# Side-chain swaps in a minibinder against chorismate mutase

The target is chorismate mutase from Alphaproteobacteria.

Target sequence: MRKTPEQCDTMAELRIEIDTIDSKLILLLAERCQYVDRATVLKVLERLPPRTEDRISEVLEAVRRRASQAGLDETLASQIWSMLIDWGVAYEAKRMSIDEHTVPTNR

Starting binder sequence: SQEEIKLIVESFGVIVDYLENKFNEAVREGNEAGVAEQKEEIAMALEGMEEFLAKYEKEMSPEDKEKLLSLMERMREALAQ

Here is the predicted structure of the unmutated complex.
Amino acid sequence: MRKTPEQCDTMAELRIEIDTIDSKLILLLAERCQYVDRATVLKVLERLPPRTEDRISEVLEAVRRRASQAGLDETLASQIWSMLIDWGVAYEAKRMSIDEHTVPTNR
Amino acid sequence: SQEEIKLIVESFGVIVDYLENKFNEAVREGNEAGVAEQKEEIAMALEGMEEFLAKYEKEMSPEDKEKLLSLMERMREALAQ
Repeated sequence: MRKTPEQCDTMAELRIEIDTIDSKLILLLAERCQYVDRATVLKVLERLPPRTEDRISEVLEAVRRRASQAGLDETLASQIWSMLIDWGVAYEAKRMSIDEHTVPTNR
Repeated sequence: SQEEIKLIVESFGVIVDYLENKFNEAVREGNEAGVAEQKEEIAMALEGMEEFLAKYEKEMSPEDKEKLLSLMERMREALAQ
């Protein structure tokens, strides 16, 4: 059972809890990347254009709204997701070269 | 196919436009850490384009190849700053 912030009596105890959260965040980001991988394949199959500025704005607005509802600073959330989006756009370019023309039909 | 290659080259164009714009924004703002971050992303995208060219160069139309080489050069120029 994880201690709440108020239940941590020392910095050593607090650091343990933060490290546990950070590990979970890393696992979620790794999972998110798997869906970014899949998106590159689906965009080619569906003949969809890359993400536009309009779609990116929609994502950031939703993130700000979710942050506000959760009590997370909206600027922090926007900065994190802007970095994730920028990296993801570049990552899609990396992945387009690998699998779009070689995906097996008999998986 | 040449149609799928054309779609992917067009997609690279949109990606390069986006990354170049973000890079130029960081430069204009004097954001040294942001410039360094954008360069890492540009390098990753350039690597993807280099790998694509290596795999499909012989199947590409001259037009699509010229377009891809131009996009790659834009990314190389950003990295050189």

All structures and binding effects described here are computed predictions, not measurements.

## Along the two contact helices

The first candidate carries p.Ser11Ile in binder helix 1, where serine rests against target Pro50 and Met96. The swap is predicted to strongly disfavor binding, and the starting design remains the parent, the best so far and the base for the next swap. No reliable bound pose emerges, perhaps because branched isoleucine needs more room than this site offers.

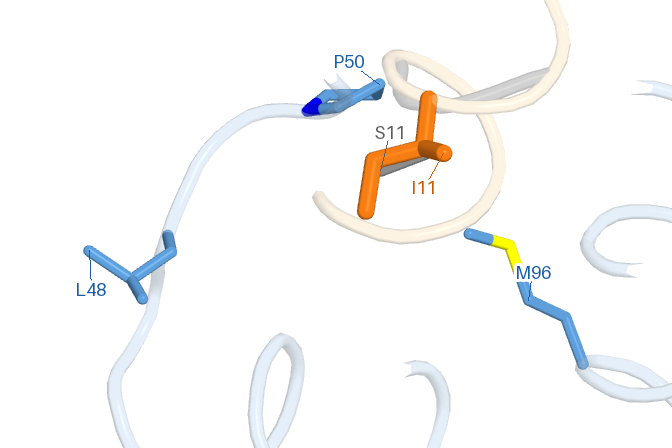
The p.Ser11Ile swap overlaid on the parent's pose, with the old side chain gray, the new one orange, and target Leu48, Pro50 and Met96 blue. The close-ups each come from a single predicted structure, whose polar contacts are dashed; the description keeps to bonds found in a majority of the models.

In binder helix 2, p.Met44Tyr replaces a methionine lying across target Trp87, Ala90, Tyr91 and Lys94. It seems not to matter for predicted binding, so the parent stays. Tyrosine keeps all these partners except Trp87, while contacts elsewhere come and go. The patch apparently accepts a ring without rewarding it.

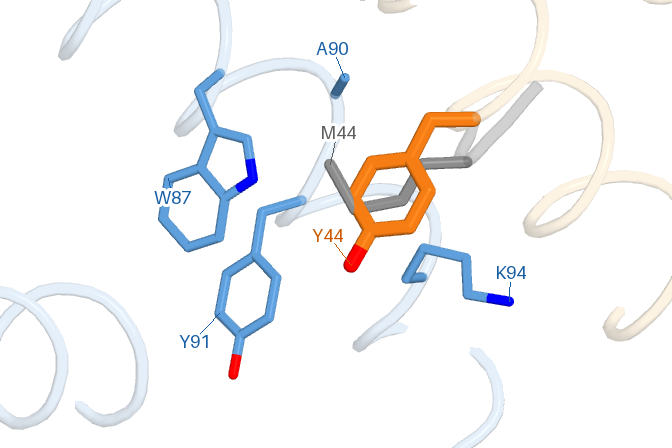
The p.Met44Tyr swap beside target Trp87, Ala90, Tyr91 and Lys94.

One turn along, p.Gly48Gln adds a side chain where glycine only grazes target Ala93, Lys94 and Ser97. This variant is expected to bind far less strongly and is set aside. It cannot be placed reliably on the target. Glycine probably lets the binder and target helices approach more closely than glutamine allows.

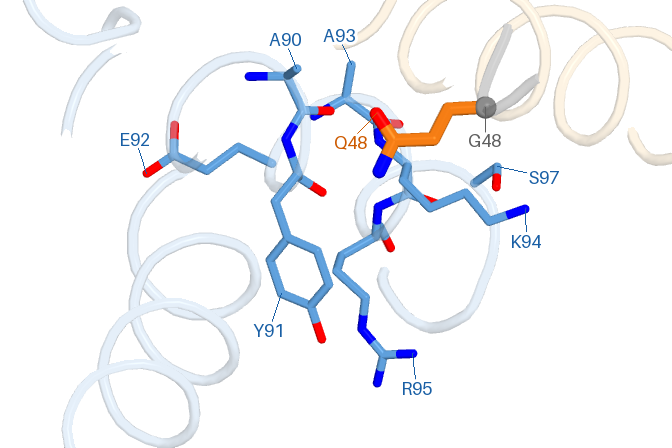
The p.Gly48Gln swap overlaid on the parent's pose, near target Ala93, Lys94 and Ser97.

Near the start of binder helix 1, p.Glu4Ser changes a glutamate with no lasting target contact. The swap sharply disfavors modelled binding and is dropped. The bound arrangement becomes uncertain, a result the parent's contacts do not explain.

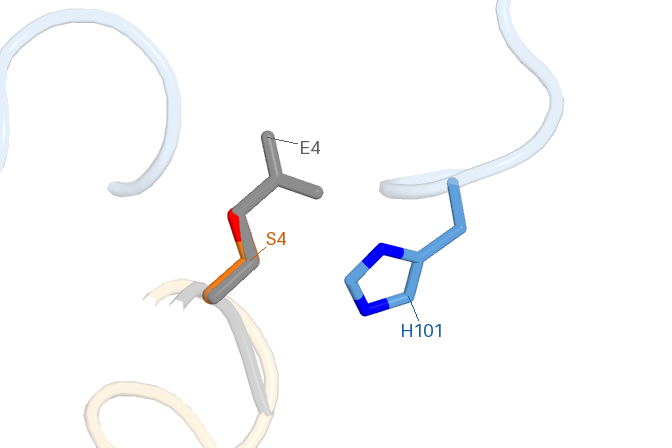
The p.Glu4Ser swap overlaid on the parent's pose, with target His101.

The swap p.Glu37Phe replaces a helix 2 glutamate that just brushes target Met83. It seems to help predicted binding, and this candidate becomes the parent. Binder Phe37 settles against Met83, plausibly because an aromatic ring suits a nonpolar methionine better than a carboxylate does. Binder Glu41 also loses contact with target Asp86 and Ala90, which may ease repulsion between the two acids.

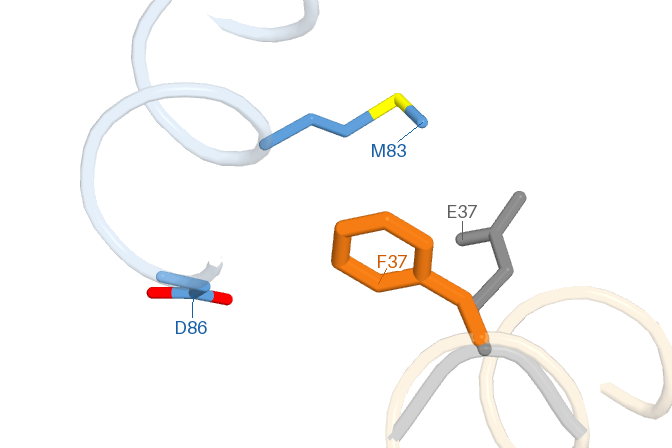
The p.Glu37Phe swap beside target Met83 and Asp86.

With binder Phe37 in place, p.Phe12Met alters the helix 1 ring that sits on target Ala93 and Met96. The variant is predicted to bind much less strongly and is not kept. No dependable complex results. Methionine is also hydrophobic, so the ring's shape and rigidity may be what matters.

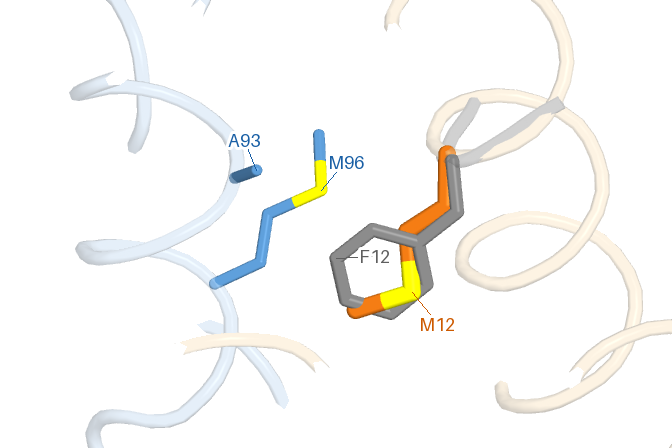
The p.Phe12Met swap overlaid on the parent's pose, with target Ala93 and Met96.

## Around target Asp86 and Lys94

The next candidate combines p.Phe12Trp, at the ring facing target Ala93 and Met96, with p.Gln38Gly, at a helix 2 glutamine hydrogen-bonded to target Asp86. Together they heavily disfavor computed binding, and the parent stands. The binder has no convincing placement. Tryptophan may be too large, while glycine removes a hydrogen-bonding side chain and tends to loosen helices; either could be responsible.

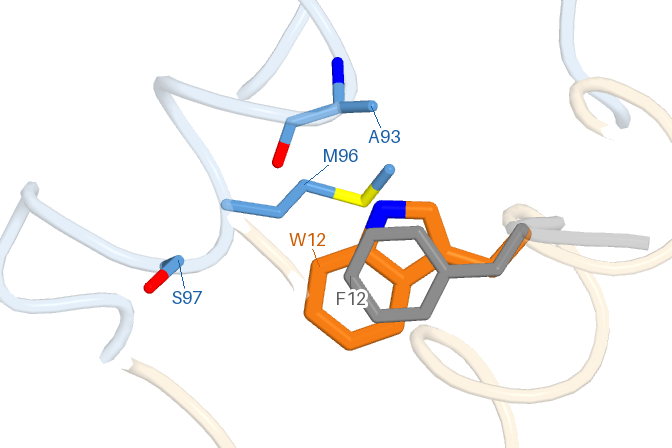
The p.Phe12Trp swap with target Ala93, Met96 and Ser97.

In helix 2, p.Glu47Trp and p.Glu51Tyr replace glutamates that both form salt bridges with target Lys94; binder Glu51 also hydrogen-bonds to target Ser97. The pair seems to hurt predicted binding badly and is discarded. The pose is left unresolved. Stripping both negative charges from around the lysine is a plausible cause, though this candidate cannot separate the swaps.

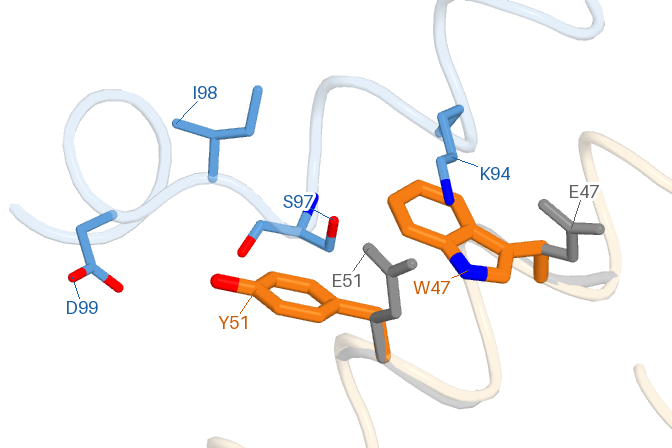
The p.Glu47Trp and p.Glu51Tyr swaps overlaid on the parent's pose, with target Lys94, Ser97, Ile98 and Asp99.

In helix 1, p.Lys22Thr changes the lysine that forms a salt bridge with target Asp86. The variant is expected to bind less strongly, so lysine stays. Short, uncharged threonine hardly reaches Asp86, and binder Glu41 again lies close to that aspartate. An attraction appears to have given way to a repulsion.

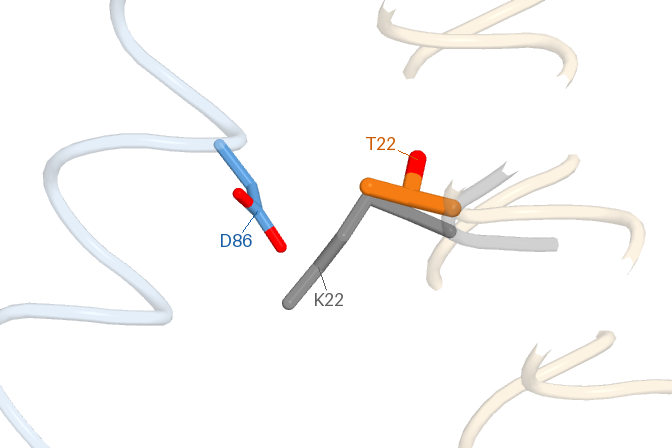
The p.Lys22Thr swap beside target Asp86.

Next, p.Phe37Tyr and p.Ala45Leu come together in helix 2, where phenylalanine meets target Met83 and alanine meets target Ala90. They are predicted to disfavor binding greatly, and neither is retained. With no trustworthy pose, the cause stays open: leucine may crowd a tight spot, or the added hydroxyl may suit a nonpolar contact poorly.

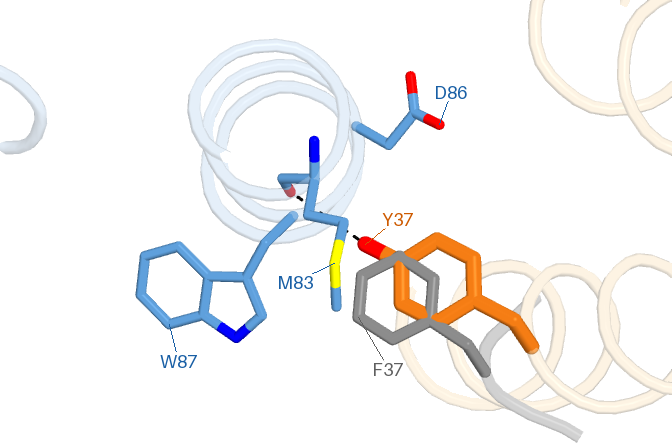
The p.Phe37Tyr swap with target Met83, Asp86 and Trp87.

The swap p.Glu41Asn replaces a helix 2 glutamate that, in this parent, leans on target Trp87. It seems to help modelled binding and joins p.Glu37Phe in the new parent. Asparagine touches target Ala90 instead, and gains elsewhere include a salt bridge from binder Glu3 to target Arg47. A neutral side chain is probably more comfortable than an acid in the neighborhood of target Asp86.

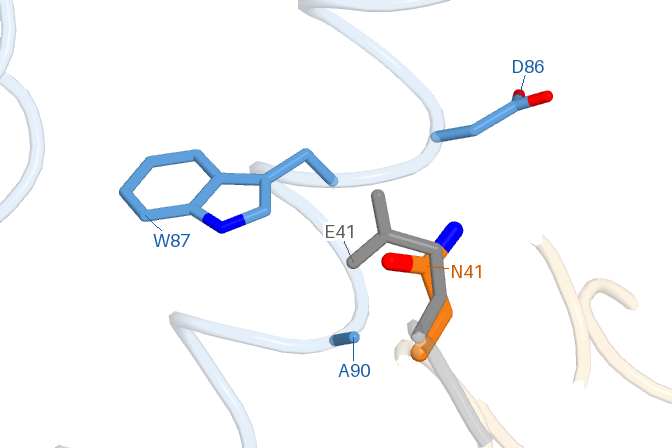
The p.Glu41Asn swap beside target Asp86, Trp87 and Ala90.

## The target's loops and the helix beside them

One candidate joins p.Leu7Tyr in helix 1, where leucine touches target Arg47, to p.Phe52Asn in helix 2, where phenylalanine touches target Ser97 and Val103. The variant is predicted to bind more strongly, and both swaps pass into the parent.

Binder Tyr7 lies against target Val44, Arg47 and Leu48 and hydrogen-bonds to the backbone of target Lys43 and Leu48. Binder Asn52 hydrogen-bonds to the backbone of target Met96. Nearby, binder Tyr56 takes over from binder Lys55 as a hydrogen-bond partner of target Ser97, and binder Glu4 and Ile8 reach target Ile98. Loops and helix ends often leave backbone groups free, which may explain why polar side chains suit these sites. Neither swap can be credited alone.

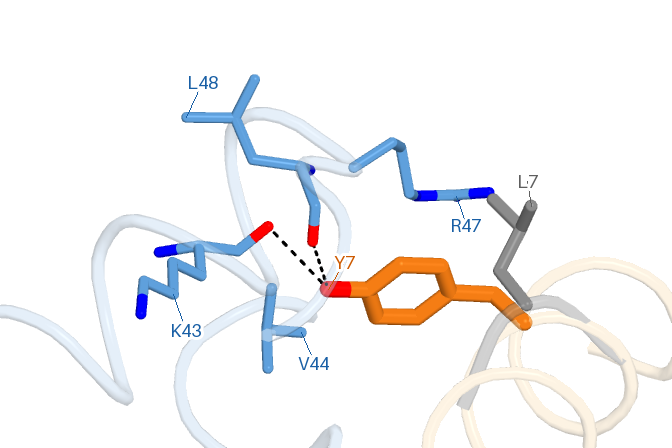
The p.Leu7Tyr swap among target Lys43, Val44, Arg47 and Leu48.

The swap p.Lys22Arg revisits the lysine that touches target Asp86 and pairs with its charge. Its predicted influence on binding is neutral, and the parent keeps lysine. Arginine preserves both the packing and the salt bridge. Read alongside threonine, this suggests that reach and positive charge matter more than which basic residue supplies them.

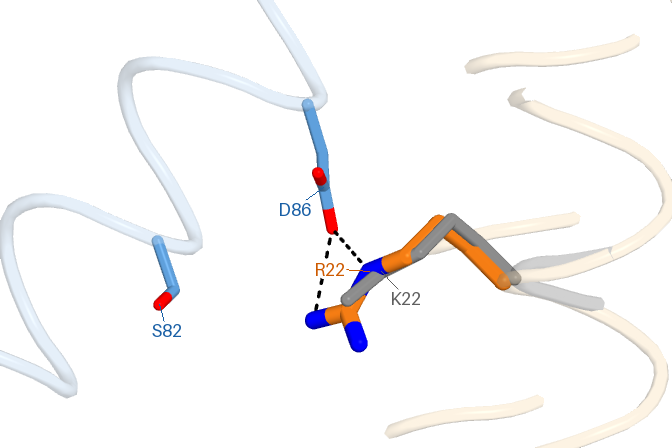
The p.Lys22Arg swap beside target Ser82 and Asp86.

Next, p.Tyr7Val changes the tyrosine bonded to the backbone of target Lys43 and Leu48, while p.Met44Trp changes the methionine on target Trp87, Ala90, Tyr91 and Lys94. The pair seems to hurt computed binding and is not carried forward. Valine retains only target Arg47, whereas tryptophan keeps all of methionine's partners. The lost tyrosine contacts are the likelier cause, although neither swap is tested separately.

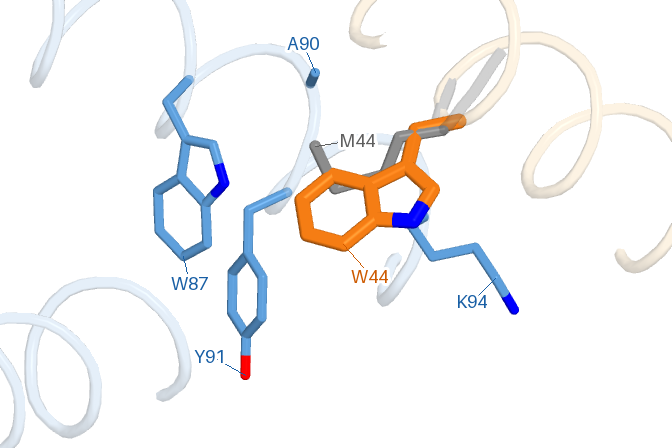
The p.Met44Trp swap against target Trp87, Ala90, Tyr91 and Lys94.

Another candidate pairs p.Val14Trp, at a helix 1 valine resting on target Pro50, with p.Gly48Ile, at the glycine skimming target Ala93 and Lys94. It is expected to bind far less strongly, leaving the parent unchanged. Tryptophan spreads over target Pro50, Arg51, Thr52, Ile56 and Val89, and isoleucine presses on Ala93 and Lys94. However, binder Glu4, Tyr7 and Ser11 lose their packing against target Ile98, Leu48 and Pro50, respectively. The added bulk may prop the interface apart, as suspected for glutamine at position 48. Extra local contact need not mean a better overall fit.

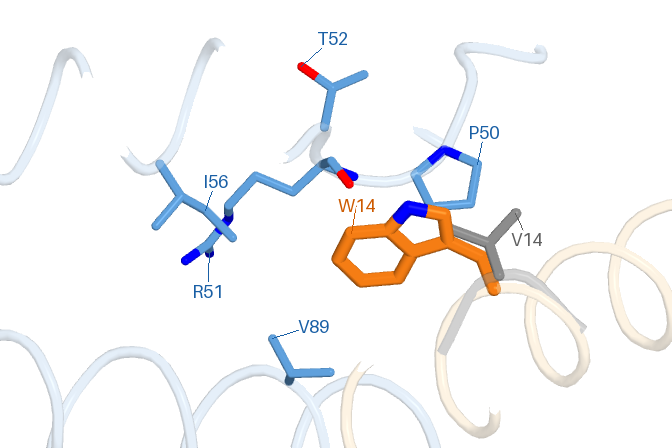
The p.Val14Trp swap with target Pro50, Arg51, Thr52, Ile56 and Val89.

## The middle of binder helix 2

The swap p.Ala45Phe replaces the alanine facing target Ala90. It disfavors predicted binding, so alanine remains. The ring keeps Ala90 and adds target Ala93, so lost contacts do not explain the decline. A preference for a small residue between closely spaced helices would fit both this result and the candidate containing p.Ala45Leu.

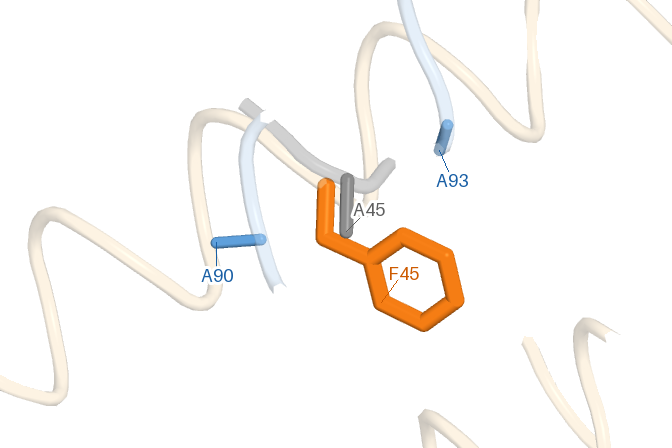
The p.Ala45Phe swap beside target Ala90 and Ala93.

Now p.Glu47Trp appears alone, replacing a salt-bridge partner of target Lys94. It seems to make little difference to modelled binding and is not adopted. Tryptophan lies against the lysine, and that packing may offset the lost charge pair. The earlier double swap may therefore have suffered from p.Glu51Tyr or from losing both acids, although the parent has changed since then.

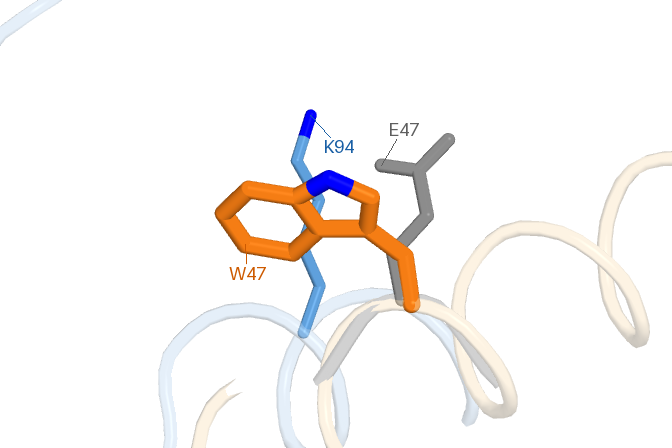
The p.Glu47Trp swap beside target Lys94.

The swaps p.Gln38Lys and p.Met44Arg place positive charges where glutamine hydrogen-bonds to target Asp86 and methionine covers target Trp87, Ala90, Tyr91 and Lys94. The variant is predicted to bind much less strongly and is dropped. Binder Lys38 forms a salt bridge with Asp86, but binder Lys22 loses its own, so the aspartate merely changes partners. Binder Arg44 gives up Trp87 and Tyr91 and stays beside the like-charged Lys94. Either disturbance could contribute.

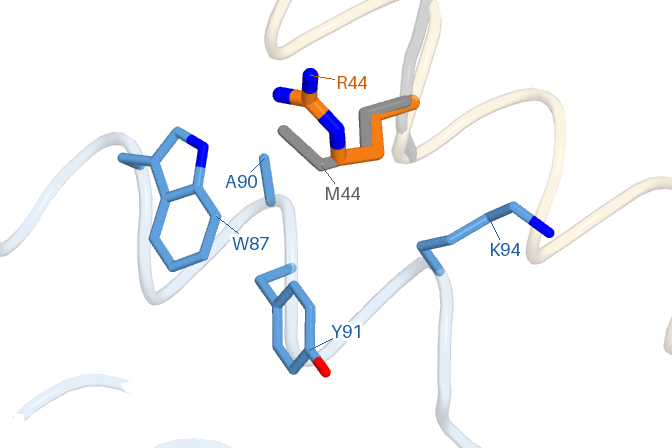
The p.Met44Arg swap with target Trp87, Ala90, Tyr91 and Lys94.

The swap p.Asn41Leu puts a nonpolar side chain where asparagine touches target Ala90. It has a neutral influence on computed binding, and asparagine is retained. Leucine contacts target Asp86, Trp87 and Ala90 with no clear benefit. This supports the idea that the earlier gain here comes from removing the acid, more than from anything particular to asparagine.

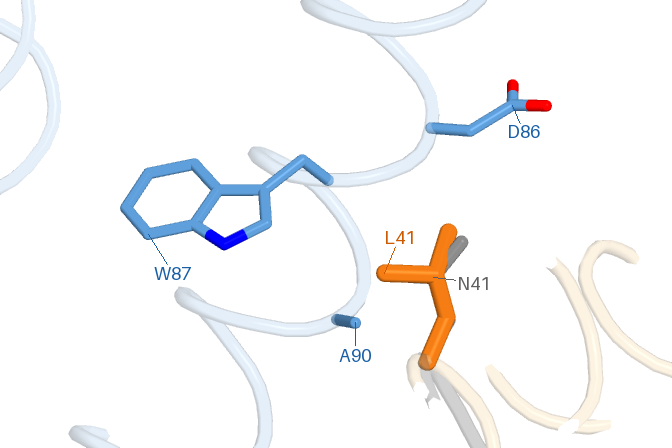
The p.Asn41Leu swap beside target Asp86, Trp87 and Ala90.

## The whole interface

The best design overall carries p.Leu7Tyr, p.Glu37Phe, p.Glu41Asn and p.Phe52Asn. It is predicted to bind far better than the starting design, and its interface is modelled with confidence.

Final binder sequence: SQEEIKYIVESFGVIVDYLENKFNEAVREGNEAGVAFQKENIAMALEGMEENLAKYEKEMSPEDKEKLLSLMERMREALAQ

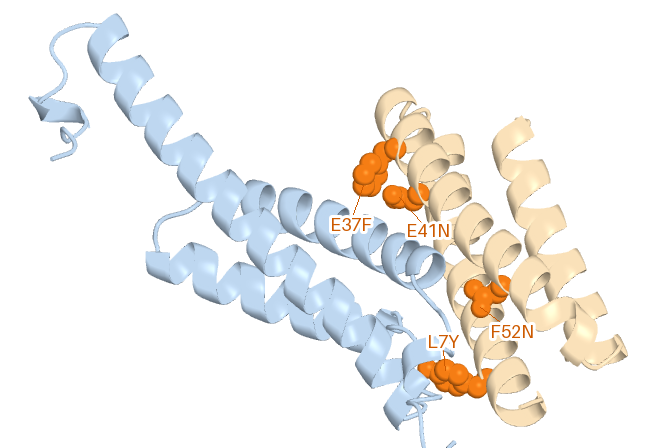
The final complex, with the target pale blue, the binder pale orange, and side chains that differ from the start as orange spheres.

The predictions favor a close-fitting nonpolar center. Binder Phe12, Ile15 and Leu19 cover target Val89, Ala90, Ala93 and Met96, and binder Phe37 extends the packing to target Met83. Binder position 44 suits methionine or tyrosine against target Ala90 and Tyr91.

Around target Asp86, they favor a long positive side chain at binder position 22 and an uncharged one at 41, with hydrogen bonds from binder Tyr18 and Gln38. Toward the loops, they favor binder Tyr7 and Asn52 as a pair, both bonding to target backbone.

The predictions argue against added bulk at binder Ser11, Ala45 and Gly48, against replacing binder Phe12 or shortening binder Glu4 to serine, and against turning both acids near target Lys94 into aromatics. They also disfavor making binder positions 38 and 44 positive together. Overall, they favor small residues where the helices draw close and larger ones where there is open surface to cover.